The target is the cobalamin biosynthesis protein CbiX from Clostridia, or possibly one domain of it.

Target sequence: MEKGLLIIAHGSRVEETKEVVEKVAEKIRVLGHYKDVKTAFMEFNDPAISTAIEYFVKEGIFEITAVPMFLFEGIHIREDIPQIFEKEKEKYPEDSVKIL

Starting binder sequence: DKKEEEIQEAIDYLKEEFKDDEDDKKIAEKIVNIIQSFADNGLFEDEENRQKLAEKFHEVIKDEDDPESKAELKEAAMYIIILIIILYQ

Here is the predicted structure of the unmutated complex.
């Protein structure tokens, strides 16, 4: 399997919030639907979305499913994610990275 | 099918995780009932309905006064929502 899952959170200055996101990612990773599962944050925490995509590419993972994890947070941040991904894909050879 | 089995396993995990605290257990049971209702009505196939799960879980979890319990319930709810999204996407 060459598919990756990217779980995207808003981020928080409260470090315990990042730990929750990582625990959820680990539960999903164990299910084995993806070759790898990574987390990324829009603010306050590392890694950023661009860094996580870079790590997937370095691992040979070029098909990435993205899922937002701010279902209890503002909807406006969720609307920004498609534009972020279009900008990130521009950094790579045409059609070499697929973000779903 | 495989999707129903994975969702049931997540429901069983939720029940086990919160069985020892009566307030947490009560909230977890409300979450399970929402999941089961959506499953019974075939609602997971539509992306808009999957988004409504988050709203319904939020409404139930906000009643928990203990910050640690609330955080644990949110973690479990987030896991289940993501699982449903990846299974039905």
């Amino acid at each position: 399997m060459e598919k990756g899952l990217l779980i995207i959170a808003h981020g928080s200055r409260v470090e315990e919030t990042k730990e929750v996101v990582e625990k959820v990612a680990e539960k999903i990773r164990v299910l084995g639907h993806y070759k790898d599962v990574k987390t990324a944050f829009m603010e306050f925490n590392d890694p950023a979305i661009s860094t996580a995509i870079e790590y997937f590419v370095k691992e040979g993972i070029f098909e990435i499913t993205a899922v937002p994890m701010f279902l209890f947070e503002g909807i406006h941040i969720r609307e920004d994610i498609p534009q972020i991904f279009e900008k990130e894909k521009e950094k790579y050879p045409e059609d070499s990275v697929k973000i779903l | 099918d495989k999707k129903e089995e994975e969702i049931q396993e997540a429901i069983d995990y939720l029940k086990e995780e919160f069985k020892d605290d009566e307030d947490d257990k009560k909230i977890a049971e409300k979450i399970v009932n929402i999941i089961q209702s959506f499953a019974d009505n075939g609602l997971f196939e539509d992306e808009e309905n999957r988004q409504k799960l988050a709203e319904k879980f939020h409404e139930v979890i906000k009643d928990e006064d203990d910050p640690e319990s609330k955080a644990e319930l949110k973690e479990a709810a987030m896991y289940i929502i993501i699982l449903i999204i990846i299974l039905y996407q």

Every structure here is computed, and every gain, loss or tie is an estimate that has not been measured.

## Candidate 1: Y79W and I82G

We begin with Y79W and I82G, which come out far behind in the prediction. In the parent sequence, both positions lie on the binder's fourth helix: Y79 rests against target K27 and I28, and I82 against target I7, I28 and M69. The candidate has no reliable modelled placement. Glycine removes a hydrophobic side chain and tryptophan adds bulk, so either could be responsible.

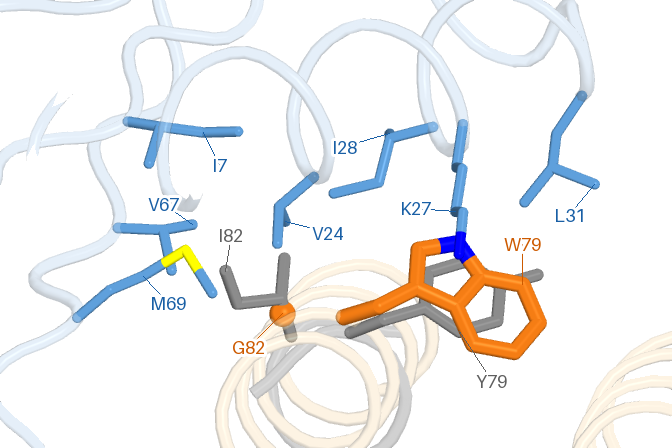
Y79W and I82G near target I7, K27, I28 and M69, with old side chains gray, new ones orange and target residues blue. These views use one predicted model apiece and draw its polar contacts as dashes; a bond that most other predictions lack is treated as absent in the text.

## Candidate 2: Y79H and I85V

With Y79H and I85V, we expect a much weaker binder. Again the complex is too uncertain to read. Histidine offers a smaller, more polar ring to target K27 and I28, while valine shortens the side chain that meets target V67. Both may thin the hydrophobic contact.

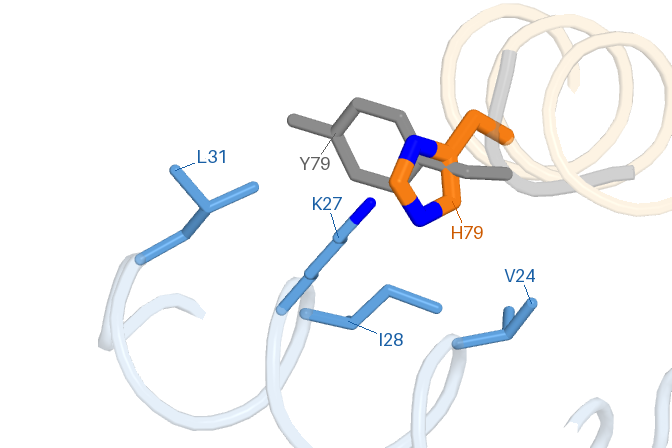
Y79H beside target V24, K27, I28 and L31.

## Candidate 3: A54G

A54G comes out about level in the prediction. On the third helix, alanine's methyl group touches target L71, whereas glycine hardly reaches it. Binder M78 picks up L71 and binder Y79 gains target V24, which may compensate. We keep the parent sequence.

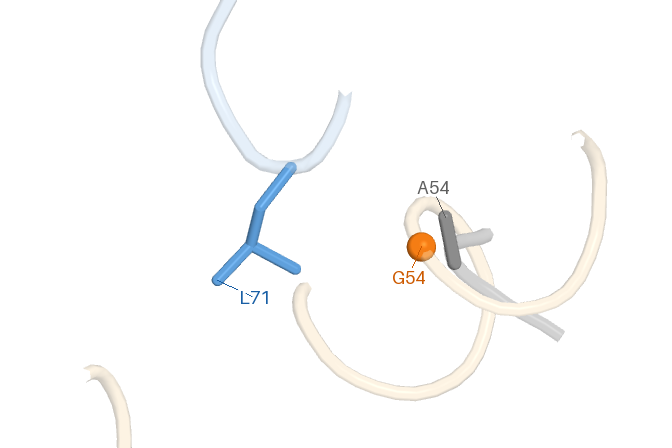
A54G beside target L71.

## Candidate 4: H58V

Predicted binding is essentially unchanged by H58V, also on the third helix. Histidine lies against target F72, and so does valine, suggesting that this contact does not require a ring. The histidine stays.

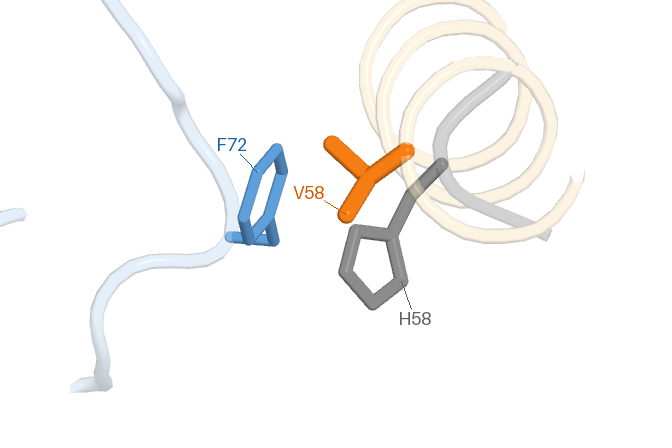
H58V beside target F72.

## Candidate 5: E6D

E6D is expected to make a weaker binder. From the first helix, glutamate hydrogen-bonds to target H33, but aspartate only grazes it. The charge is the same, so the likely problem is reach: aspartate is one carbon shorter.

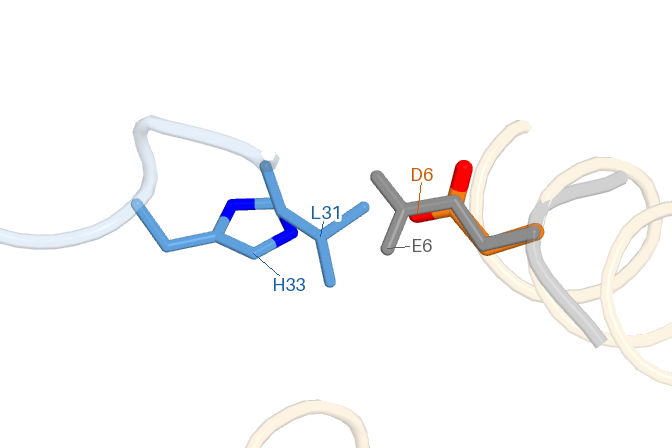
E6D near target L31 and H33.

## Candidate 6: A54I and E75D

Together, A54I and E75D fall far behind in the prediction. Binder A54 sits against target L71, and binder E75 lies along target V20 and K23. Isoleucine might crowd the first site, or aspartate might fall short at the second. Without a dependable model of the complex, we cannot tell.

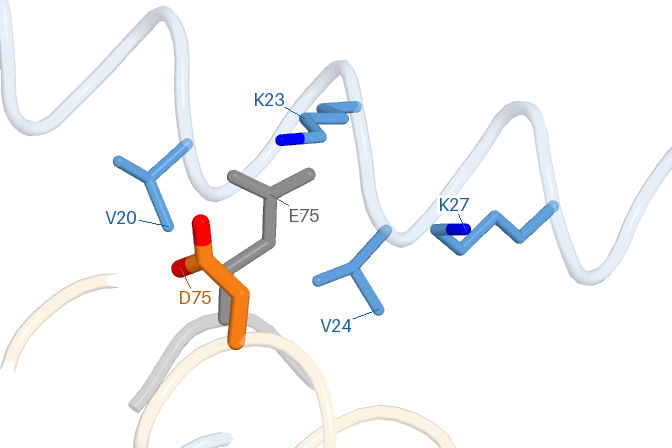
E75D near target V20, K23, V24 and K27.

## Candidate 7: M78G and Y79F

M78G with Y79F comes out ahead in the prediction. On the fourth helix, methionine contacts target V24, M69 and F72, while glycine only skims V24, M69 and L71. Phenylalanine keeps tyrosine's contacts with target K27 and I28 and adds L31. Binder E75 also shifts from target V20 to K27, forming a salt bridge.

Perhaps a ring without a hydroxyl suits this oily patch, or removing methionine lets the helix settle differently. Neither replacement is tested alone, and both enter the new parent sequence.

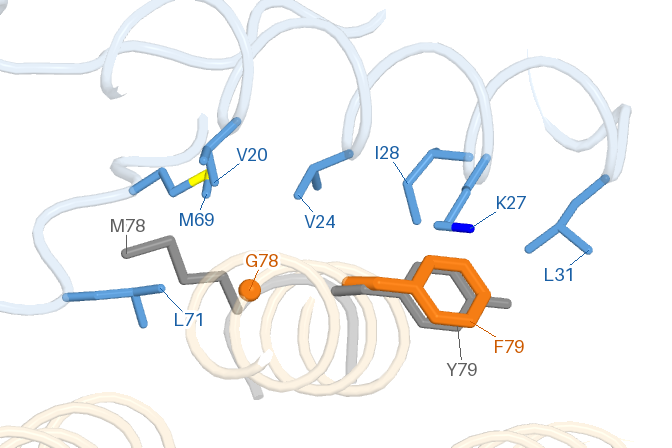
M78G and Y79F among target V24, K27, I28, L31, M69 and L71.

## Candidate 8: A71Y and I82L

Next, A71Y and I82L give what should be a weaker binder, according to the prediction. On the fourth helix, tyrosine keeps alanine's contact with target E16 and adds V20. Leucine keeps target I28 and V67 and adds I7 and V24.

Elsewhere, binder E68 gains target V14, but target K27 loses its hydrogen bond with binder Y13 and its packing with binder E75. Those losses may outweigh the additions, so touching more of the target is not necessarily a gain.

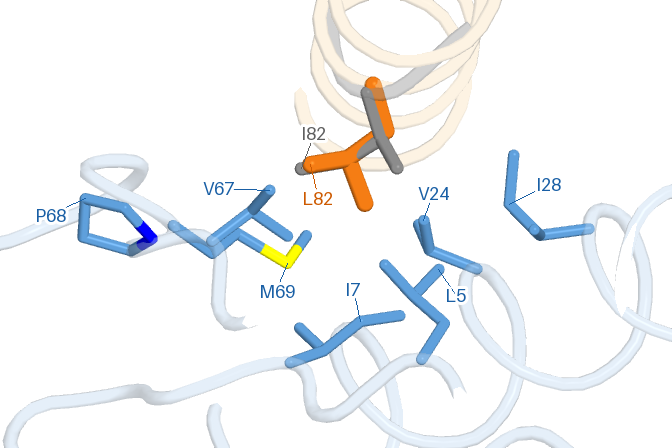
I82L among target I7, V24, I28 and V67.

## Candidate 9: A77M and F79E

The prediction puts A77M with F79E far behind, and leaves the binder's placement unresolved. Binder A77 only brushes target L71, and methionine would need more room. Glutamate replaces the ring covering target K27, I28 and L31. A charge beside I28 and L31 is plausibly costly even with a lysine nearby, though the pair prevents us from assigning blame.

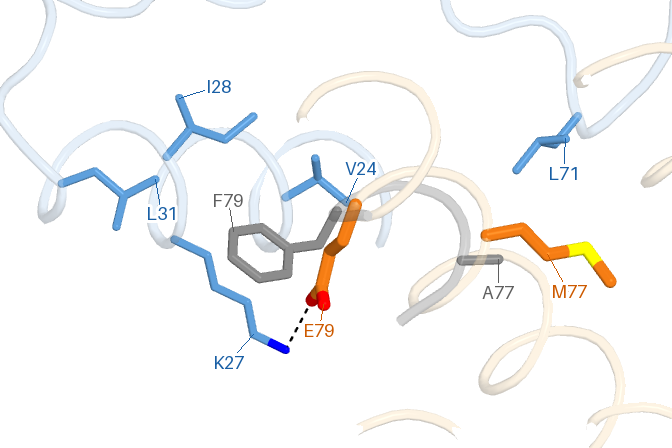
A77M and F79E near target K27, I28, L31 and L71.

## Candidate 10: E75Y and I86F

A much weaker binder is expected from E75Y and I86F. Tyrosine cannot make binder E75's salt bridge to target K27. Phenylalanine may be too large where binder I86, late in the fourth helix, nestles among target L5, I28, H33 and Y34. No trustworthy complex emerges to check either idea.

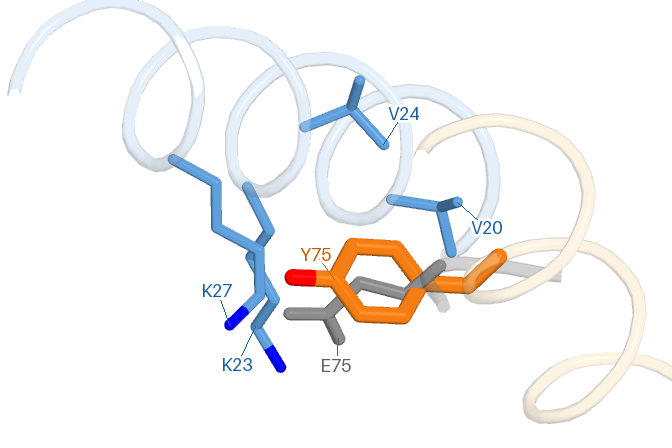
E75Y near target V20, K23, V24 and K27.

## Candidate 11: I86H

On its own, I86H comes out far behind in the prediction. Histidine still touches target H33 and Y34, and even hydrogen-bonds to Y34, but it loses L5 and I28. The new bond apparently cannot repay the lost hydrophobic packing.

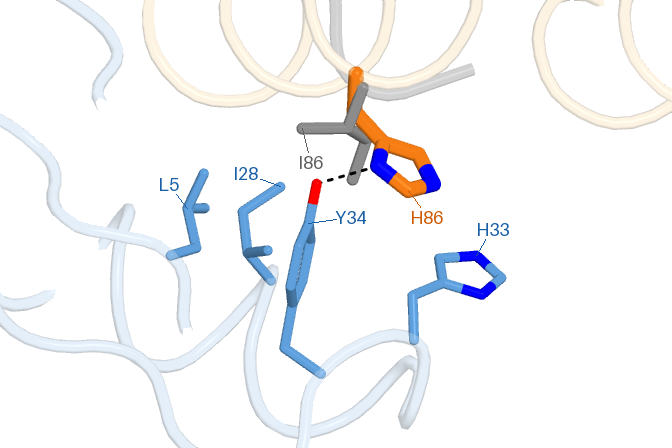
I86H among target L5, I28, H33 and Y34.

## Candidate 12: I86S

I86S is also expected to bind much more weakly. Like histidine, serine keeps target H33 and Y34 and hydrogen-bonds to Y34, while giving up L5 and I28. Binder Q51 also loses target R78, and binder E75 trades its packing against target K27 for V20. With polar residues of different sizes both faring poorly, we infer that this site prefers a hydrophobic one.

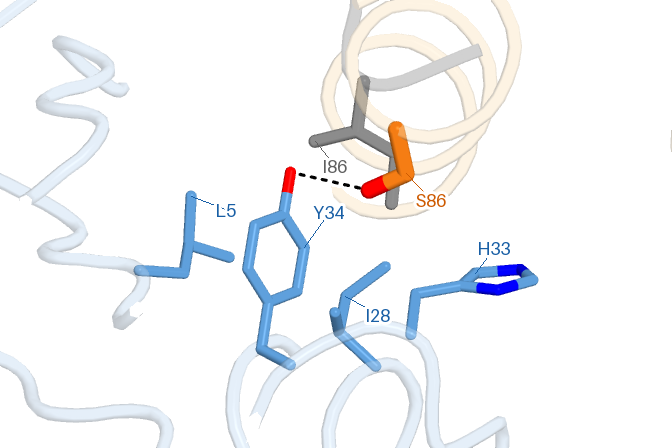
I86S among target L5, I28, H33 and Y34.

## Candidate 13: E6D and F79L

Combining E6D with F79L leaves us far behind in the prediction, with no credible placement. We have already seen aspartate lose the hydrogen bond to target H33. The larger drop here hints that leucine also covers target K27, I28 and L31 less well than phenylalanine, although the parent sequence has changed since that test.

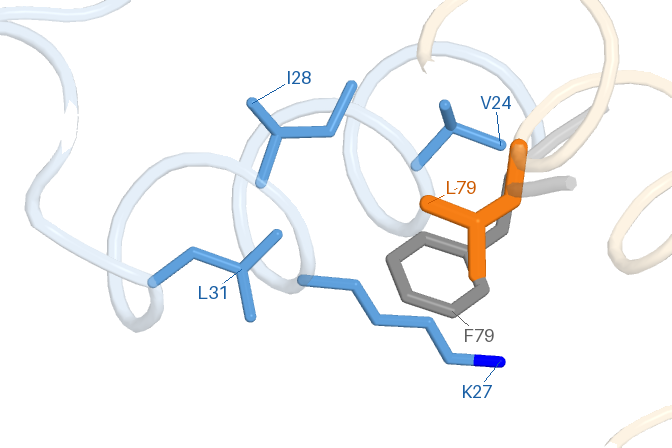
F79L beside target V24, K27, I28 and L31.

## Candidate 14: R50Q

R50Q is expected to be a stronger binder. On the third helix, arginine has no persistent target contact, and the neutral glutamine just brushes target F70. Binder I82 gains target M69, while binder Y13 loses its hydrogen bond to target K27. These small shifts do not clearly explain the gain. R50Q joins the parent sequence.

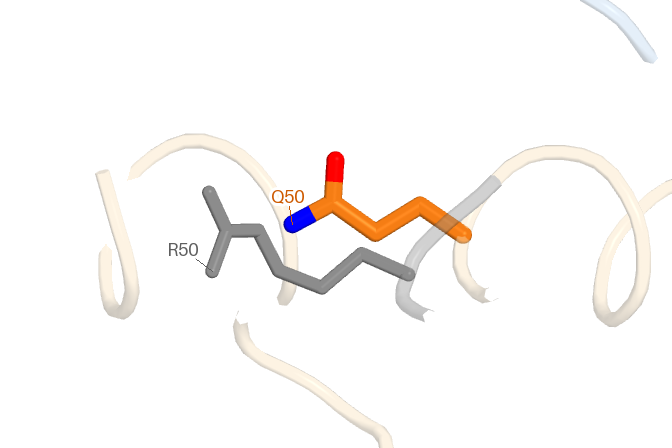
R50Q, with no target residue close enough to be drawn.

## Candidate 15: E6L

E6L lands far behind in the prediction. Leucine's side chain cannot form glutamate's hydrogen bond to target H33, and it finds no lasting contact instead. Taken with E6D, this suggests that the position needs both length and a polar tip.

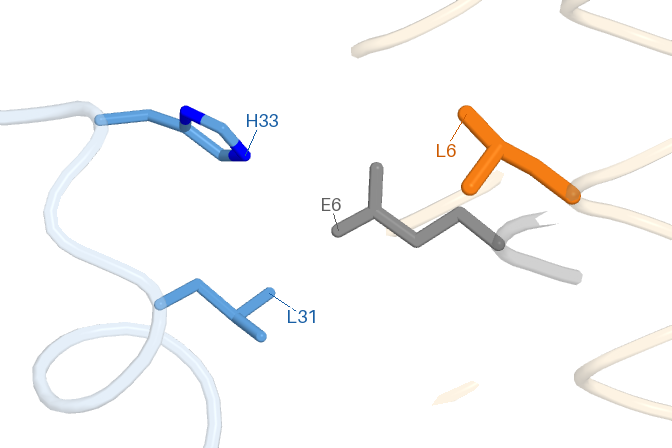
E6L near target L31 and H33.

## Candidate 16: E55K and I86L

For E55K with I86L, we expect a weaker binder. On the third helix, glutamate's faint contact with target I75 disappears with lysine. Leucine keeps target L5 and Y34 but exchanges I28 for V67. Binder E6 and Q51 lose their hydrogen bonds to target H33 and R78, respectively, and binder I82 loses target I7. Leucine's different branching may unsettle the wider interface.

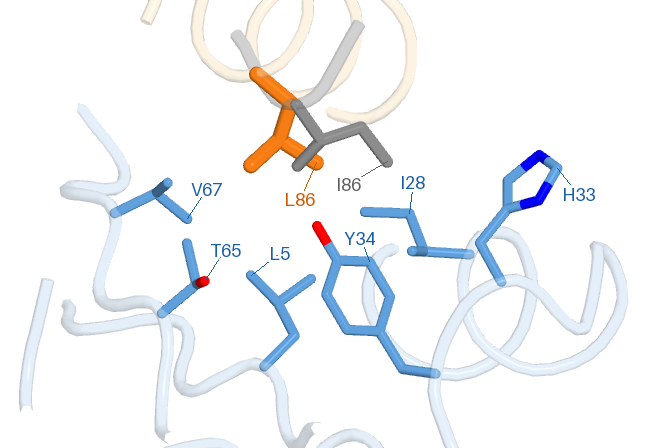
I86L among target L5, I28, Y34 and V67.

## Candidate 17: E55K

E55K alone ties, roughly, with the parent sequence in the prediction, and is not kept. Both side chains merely graze target I75, so reversing this charge seems to matter little. That points to I86L as the likely source of the previous loss.

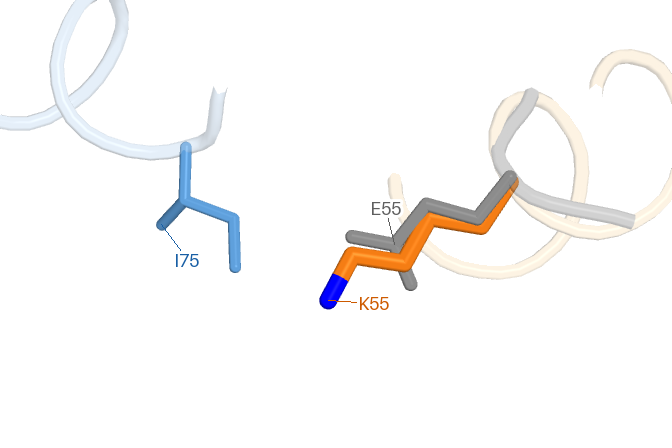
E55K beside target I75.

## What the predictions favor

The best design overall carries R50Q, M78G and Y79F. It comes out ahead of the starting binder in the prediction, with a confidently modelled interface.

Final binder sequence: DKKEEEIQEAIDYLKEEFKDDEDDKKIAEKIVNIIQSFADNGLFEDEENQQKLAEKFHEVIKDEDDPESKAELKEAAGFIIILIIILYQ

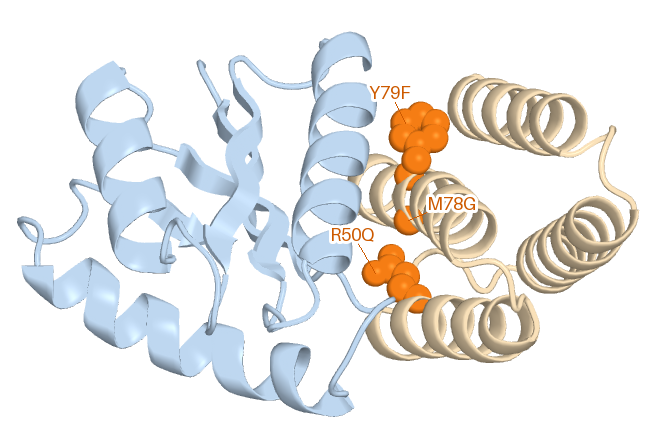
The final complex, with the target pale blue, the binder pale orange and the side chains at replaced positions as orange spheres.

The predictions favor a hydrophobic face on the binder's fourth helix. Binder F79 covers target K27, I28 and L31, while binder I81, I82 and I85 together meet target I7, I28, V67, M69, F70 and L71. The clearest preference is for isoleucine at binder position 86, against target L5, I28 and Y34. Polar residues there fare much worse, and even leucine appears less suitable. Phenylalanine or tyrosine looks best at 79, though the alternatives appear only in paired replacements.

Around that face, the predictions favor polar side chains with enough reach: binder E6 to target H33, with support from binder E75 to target K27 and binder Q51 to target R78. Glutamine is preferred over arginine at binder position 50. Positions 54, 55 and 58 tolerate the single replacements tried, and 78 can be glycine alongside F79. The changes to avoid are shortening E6 or making it hydrophobic, trading I86's packing for a hydrogen bond, and probably adding bulk that disturbs the surrounding polar contacts.